# Editing a minibinder against Saprospiraceae Cas2

Target, the CRISPR-associated endoribonuclease Cas2 from a Saprospiraceae bacterium: MMNYFVSYDISSDRLRNRAAKTLLRLGCRRVQKSVFFAADYTPKELARLKDELHRLLYDHSEPTDSVLCIPVPRNHLPEVVWIGENEAYHQALQKEYSWLA

Starting design, an 89-residue minibinder: SIEKALEKAKEIIKEYNPEKVTVVLPDGEIEIDAGNEADLDEAMERAAESLRKGKDDDVVYFNFEVDGKEYTIKVVVKDNGKARLTLSS

The two are predicted to dock like this:
């Protein structure tokens, strides 16, 4: 498993909203206007995210549109520096509860 | 077990009491009225069936909103027949 920051730079408002909805639907949490956090992603989760975003951008994007997925190992998460006033974004980076069943 | 994880997922959803839940399966998604017990039970069974047919690391998401806050329950199948459930917001 791996953590990712998913950052997009997309010109179209419509496409940008669809990217955000896709990321939320696939278990990512918003940590900035155009940056999401994918916690403990499996290889299958990453593959699905890449496939859905690729299809989203395929026919309707500009040449300068992009999505960047930055891996962050769990032991490096405490070193991530977050600066801001939006506590919902800050908590989205930090909050998770899990059970093994 | 997958069944225990989905039982826990159902328990969490009922505790939060959202209006709707979106269930994201490996091969599609469905939206259900969380207050309809039969629909919720059917969704849990569909998730269980999907995870039983899948290979290791198959995932189901349960997305819902309560009081403007968005929540996700993620259920991941592990190698030893166990499943991991996470709740994030």
């Amino acid at each position: 498993m791996m953590n990712y920051f998913v950052s997009y730079d997309i010109s179209s408002d419509r496409l940008r909203n669809r990217a955000a909805k896709t990321l939320l639907r696939l278990g990512c949490r918003r940590v900035q206007k155009s940056v999401f956090f994918a916690a403990d992603y499996t290889p299958k989760e990453l593959a699905r995210l890449k496939d859905e975003l690729h299809r989203l951008l395929y026919d309707h994007s500009e040449p300068t549109d992009s999505v960047l997925c930055i891996p962050v190992p769990r032991n490096h998460l405490p070193e991530v520096v977050w600066i801001g006033e939006n506590e919902a974004y800050h908590q989205a980076l930090q909050k998770e509860y899990s059970w093994l069943a | 077990s997958i069944e225990k994880a989905l039982e826990k997922a159902k328990e969490i959803i009922k505790e939060y009491n959202p209006e709707k839940v979106t269930v994201v399966l490996p091969d599609g998604e469905i939206e259900i009225d969380a207050g309809n017990e039969a629909d919720l039970d059917e969704a849990m069974e569909r998730a269980a069936e999907s995870l039983r047919k899948g290979k290791d690391d198959d995932v189901v998401y349960f997305n819902f909103e309560v009081d403007g806050k968005e929540y996700t329950i993620k259920v991941v199948v592990k190698d030893n027949g166990k499943a991991r459930l996470t709740l994030s917001s």

The site had two main parts. The binder's fifth strand paired through backbone hydrogen bonds with the target's C-terminal strand, at Y97, W99 and A101. The binder's other strands faced a largely charged surface that included target R25, R29, D40, K44, E45 and R48.

All structures and binding outcomes here were computed, not measured. Each step applied one or more edits to the template, meaning the best design up to that point, and was compared with it.

## Step 1: R52E, D57E and Y61P

Predicted affinity was far lower with these edits, and the complex could not be modelled reliably. In the template, binder Y61 lay against target L26, G27 and E45 and hydrogen-bonded to L26 and E45. Binder D57 rested on target T42 and K44, while R52 had no lasting partner. Proline removes both the aromatic side chain and a backbone NH from strand 3, making Y61P the likeliest cause, though it was not tested alone.

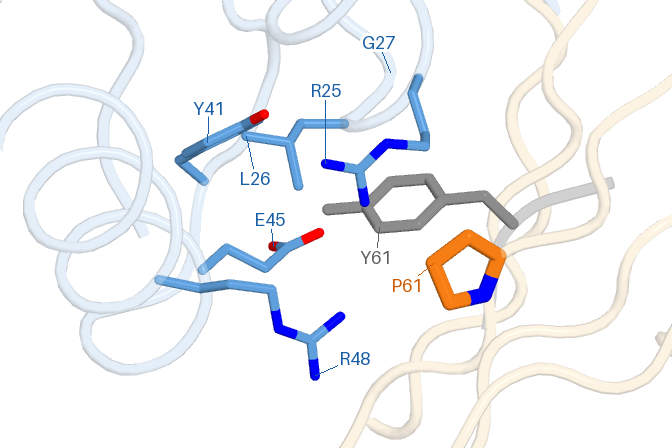
Y61P near target L26, G27 and E45, with the old side chain gray, the new one orange and target residues blue. The close-ups each come from a single predicted structure, whose polar contacts are dashed; the description keeps to bonds found in a majority of the models.

## Step 2: K55E, V59P and T86S

This variant scored far below the template, again without a dependable binding mode. Binder V59 had sat against target E45 and T86 against target E96 and S98, whereas K55 only grazed target K44. Serine is a modest change from threonine, but proline fits poorly within a sheet, so distortion of strand 3 is a plausible explanation.

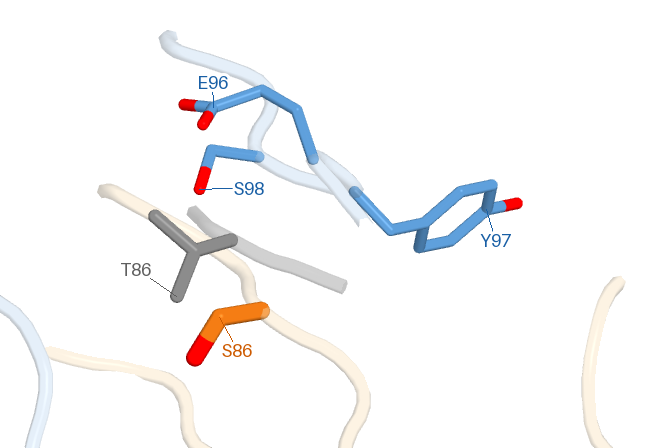
T86S beside target E96, Y97 and S98.

## Step 3: T86D

The predicted effect of T86D was positive, and the variant became the template. Threonine, on strand 5, had simply rested against target E96 and S98. Aspartate formed a salt bridge with target K95 and a hydrogen bond with S98. Nearby, binder R84 reached target M1 and binder S89 settled against target E96.

There were electrostatic costs, since D86 lay near the acidic target D40 and binder R84 near the basic target K95. The new polar interactions apparently outweighed them.

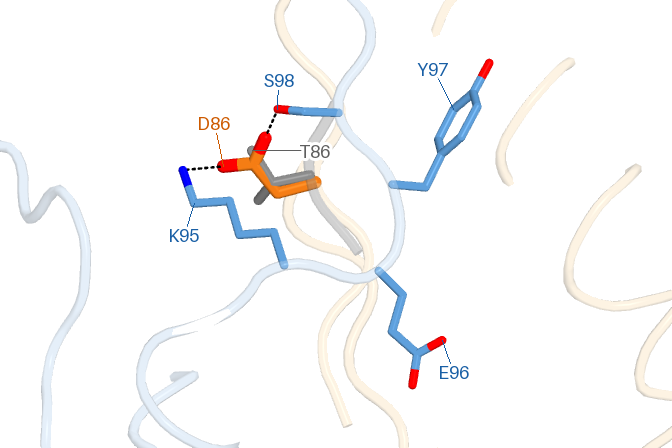
T86D with target K95, E96, Y97 and S98.

## Step 4: D56E

Lengthening this loop residue left predicted affinity about the same, and the template was kept. Both aspartate and glutamate hydrogen-bonded to target K44 through the binder's backbone, an interaction that need not depend on side-chain length. Elsewhere, binder R84 traded its contact with target M1 for a hydrogen bond to S98.

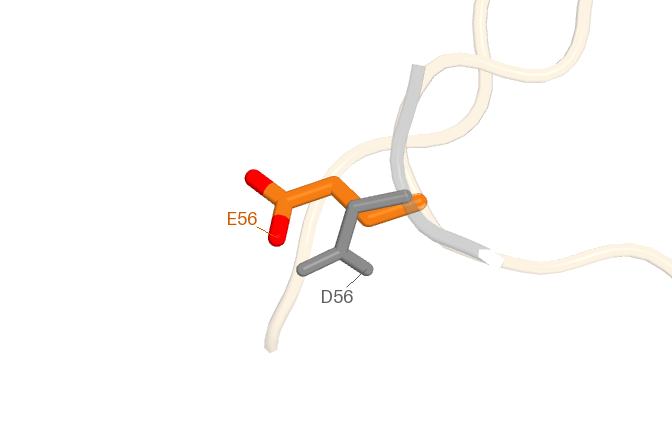
D56E, with no target residue near enough to be drawn.

## Step 5: A5E, L85A and D86F

Together these edits lowered predicted affinity. Binder L85 had lain against target Y97 and shared backbone hydrogen bonding with W99, but alanine only brushed the target strand. Phenylalanine at 86 lost the bonds to target K95 and S98, and glutamate at 5 gave up alanine's faint contact with target W99 and A101.

Binder K8 also left target Y97 and W99, and binder S1 lost its bond to A101. The whole C-terminal attachment seemed to loosen, although no single edit could be blamed.

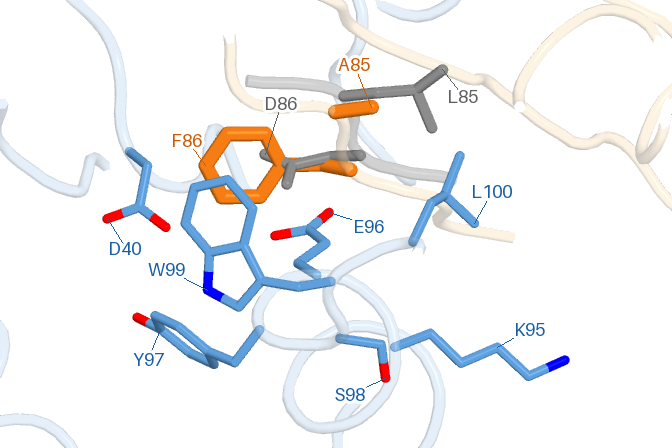
D86F and L85A along target K95 to L100, with target D40 nearby.

## Step 6: L25N, Y61I and K74Y

The variant scored far below the template and had no trustworthy placement on the target. Binder Y61 and K74 had both engaged target E45, by a hydrogen bond and a salt bridge respectively, and K74 had also bonded to the backbone of target A39 and D40. Isoleucine has no hydroxyl and tyrosine no positive charge, so that network was probably lost. Binder L25 had bonded to target R48 through its backbone, which asparagine could in principle also do.

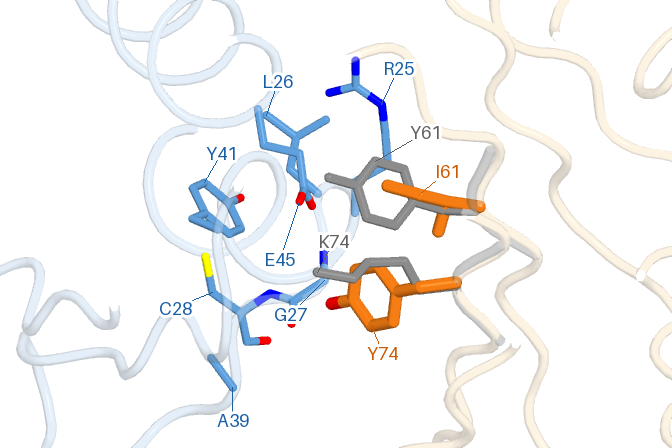
K74Y and Y61I near target L26, G27, A39 and E45, with the variant laid onto the template's pose.

## Step 7: D57N, R84D and L85A

A large negative effect was predicted for this set. Binder N57 kept only a trace of aspartate's contact with target T42 and K44, and the neighboring D56 and D58 lost their bonds to K44. On strand 5, neither D84 nor A85 held on to the target, and binder K8 left target Y97.

Both parts of the interface thus weakened at once. As in step 5, L85A coincided with lost strand pairing, suggesting that leucine helped seat the strand.

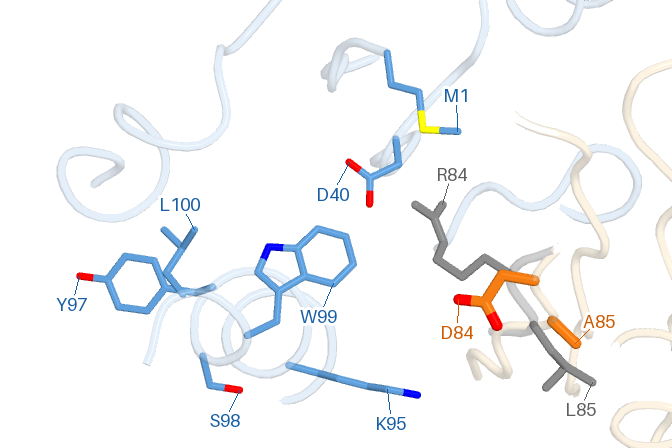
R84D and L85A near target M1, K95, Y97 and W99.

## Step 8: K69H

K69H scored level with the template and was not carried forward. The lysine, on strand 4, had formed a salt bridge with target E96, whereas the shorter, mostly neutral histidine found no stable partner. That bridge therefore appeared dispensable.

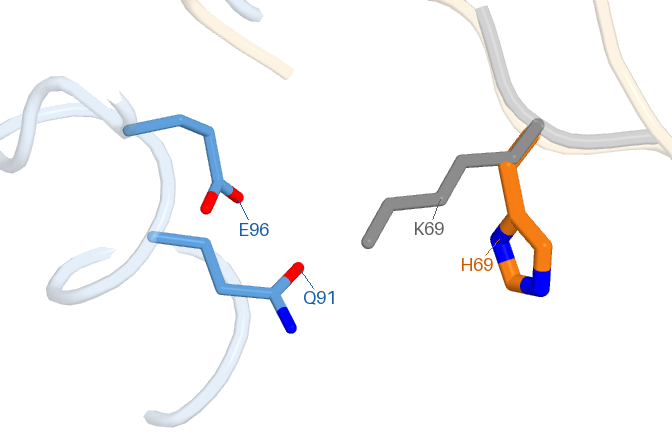
K69H near target Q91 and E96.

## Step 9: D58Y, D86Y and S89N

Predicted affinity fell sharply, and no reliable complex emerged. The tyrosines replaced acids that had formed salt bridges, binder D58 with target K44 and D86 with target K95. Binder S89 had hydrogen-bonded to target Q91 and E96. Exchanging small charged groups for bulky neutral rings probably hurt both parts of the site, but the separate contributions were unresolved.

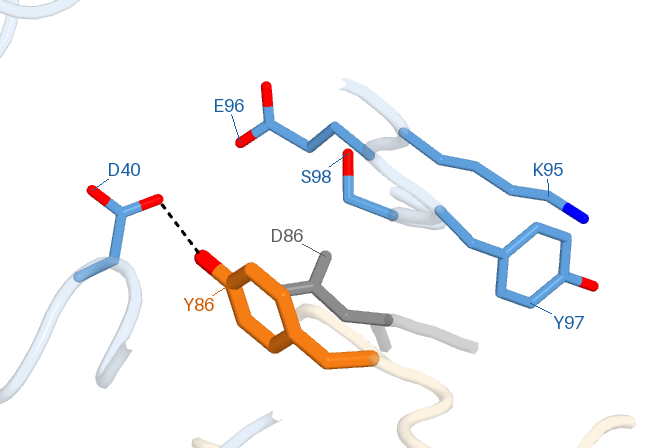
D86Y beside target D40, K95, E96 and S98.

## Step 10: E70K

Reversing this charge had a neutral predicted effect, so the template stood. Binder E70, on strand 4, had only skimmed target L24 and R29. Lysine leaned against L24, and binder N63 gained contact with target R25. Charge seemed to matter little here, or else the added contact offset the cost of a positive group near R29.

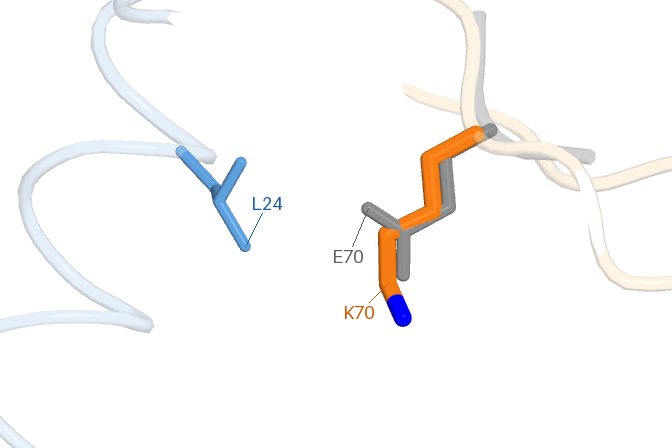
E70K next to target L24.

## Step 11: K55R

Predicted affinity was essentially unchanged by K55R, which was set aside. The backbone of this binder loop residue had hydrogen-bonded to target K44 in the template, but with arginine only a glancing contact remained. That bond apparently contributed little, perhaps because binder residues 56 to 58 also held K44.

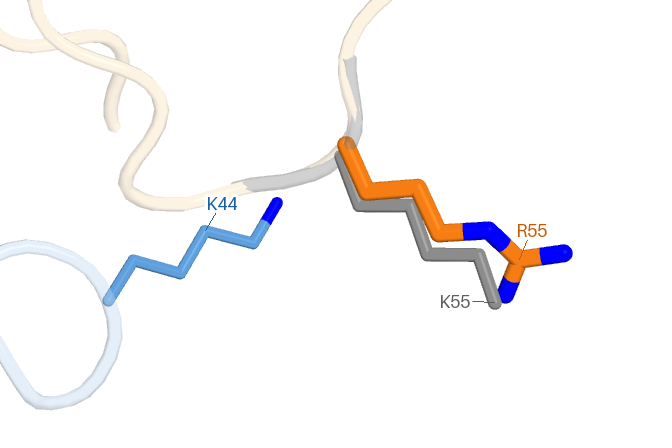
K55R near target K44.

## Step 12: K4E

This variant scored about the same as the template and was not kept. Binder K4, in the first helix, had been at the fringe of target W99 and A101. Glutamate lay more fully against W99, but the closer contact brought no predicted gain.

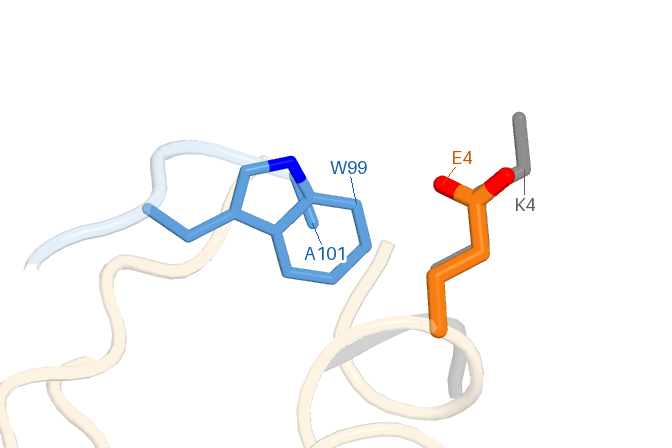
K4E beside target W99 and A101.

## Step 13: A5T, Y61A and L85V

The predicted effect was strongly negative, and the binder's position became uncertain. Alanine at 61 removed the ring and hydroxyl that had engaged target L26, G27 and E45. Valine shortened binder L85, which had met target Y97, and threonine added bulk near target W99 and A101. Proline, isoleucine and alanine at 61 had now all accompanied large drops, which pointed to a need for tyrosine, though other edits were present each time.

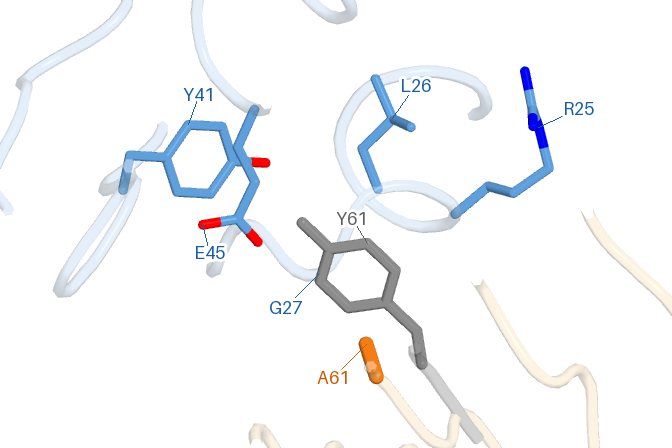
Y61A facing target R25, L26, G27 and E45.

## Step 14: L25F, I32V and D86T

These edits scored below the template. Binder F25 preserved the backbone hydrogen bond to target R48, and binder position 32 stayed clear of the target. Restoring threonine at 86 removed the bonds to target K95 and S98, leaving contact with E96, and binder R84 and S89 lost the close contacts gained in step 3. Since T86D alone had been favorable, its reversal most likely explained the decline.

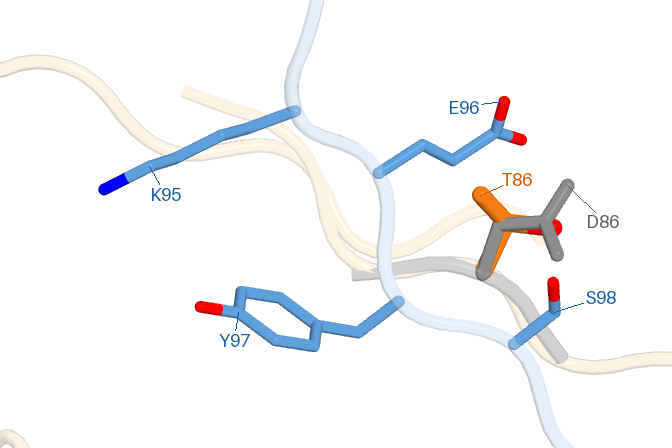
D86T with target K95, E96, Y97 and S98.

## Step 15: E70L, K82L and R84L

Predicted affinity was far higher with the three leucines, and this variant became the new template. Binder L70 lay against target L24 and R29, which glutamate had only skimmed, and its backbone hydrogen-bonded to R29. On strand 5, binder K82 had hardly reached target A101, and R84 had touched target M1 while sitting near the positive K95. Leucines at both positions closed against target L100.

Covering exposed nonpolar side chains and relieving charge repulsion could explain the gain, but no leucine was tested separately. It came despite binder K69 losing its salt bridge to target E96 and K74 its bond to target A39.

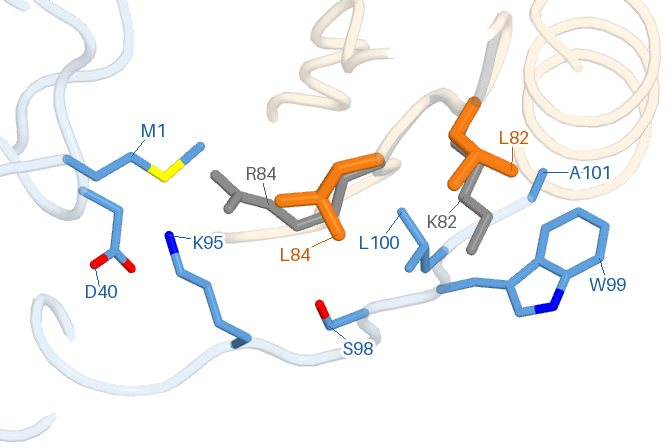
R84L and K82L near target M1, K95, L100 and A101.

## Step 16: T22L

A further leucine made no clear difference to predicted affinity and was not retained. Binder T22, on strand 1, had no lasting target contact, while leucine reached target R25. Resting against a flexible, charged side chain may have offered less than covering a nonpolar one.

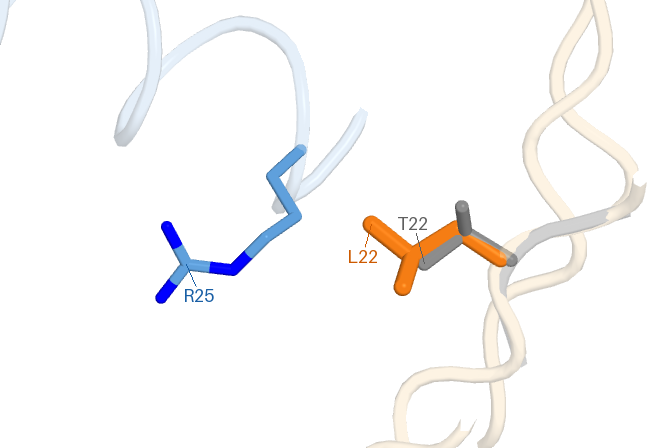
T22L next to target R25.

## Step 17: V24A, E29L and L70Y

This combination scored below the template. Binder L29 still touched target R25 but could not form glutamate's salt bridge. Binder Y70 kept contact with target L24 and R29 while losing the backbone hydrogen bond to R29. Binder position 24 was marginal as either valine or alanine.

Binder N63 gained contact with target R25, and K69 recovered its bridge to target E96. These gains apparently did not compensate, and either lost bond could have contributed.

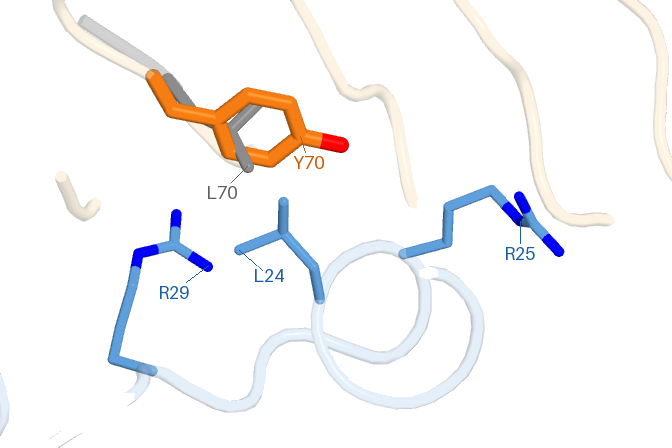
L70Y among target L24, R25 and R29.

## The final design

The best design was the template from step 15, carrying T86D, E70L, K82L and R84L. Its predicted affinity was far higher than that of the start, and its interface was modelled with confidence.

Final sequence: SIEKALEKAKEIIKEYNPEKVTVVLPDGEIEIDAGNEADLDEAMERAAESLRKGKDDDVVYFNFEVDGKLYTIKVVVKDNGLALLDLSS

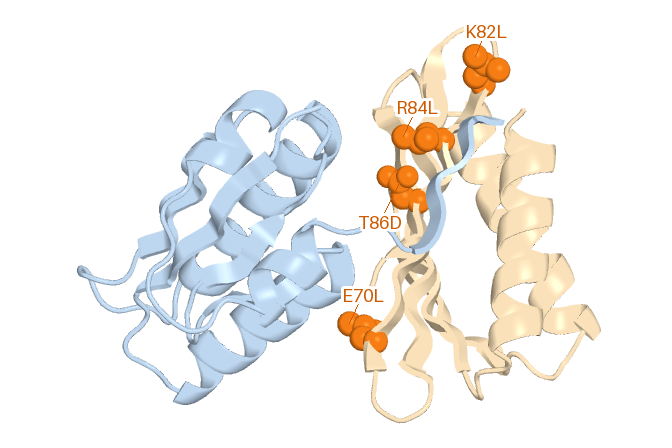
The final complex, with the target pale blue, the binder pale orange and side chains that differ from the start as orange spheres.

## What this target wants from a binder

The predictions favored a binder strand paired with target E96 to A101, with side chains matched to their neighbors. That meant leucine at binder 85 against target Y97, leucines at 82 and 84 against target L100, and aspartate at 86 for target K95 and S98. Leucine at binder 70, covering target L24 and R29, belonged to the same favorable set. Only D86 showed its benefit as a single edit.

On the charged surface, the predictions favored keeping binder Y61 against target L26, G27 and E45, and a lysine at 74 to pair with E45. They also supported acids at binder 57 and 58 beside target K44, and at 29 beside target R25, although this evidence came from combined edits. The substitutions tried at binder 4, 22, 55, 56 and 69 made little difference.

The changes to avoid, judging from the variants that scored lower, were proline in strand 3, replacing Y61, shrinking L85, putting aromatic rings at 86, and removing the charges that paired with target R25, K44, E45 and K95.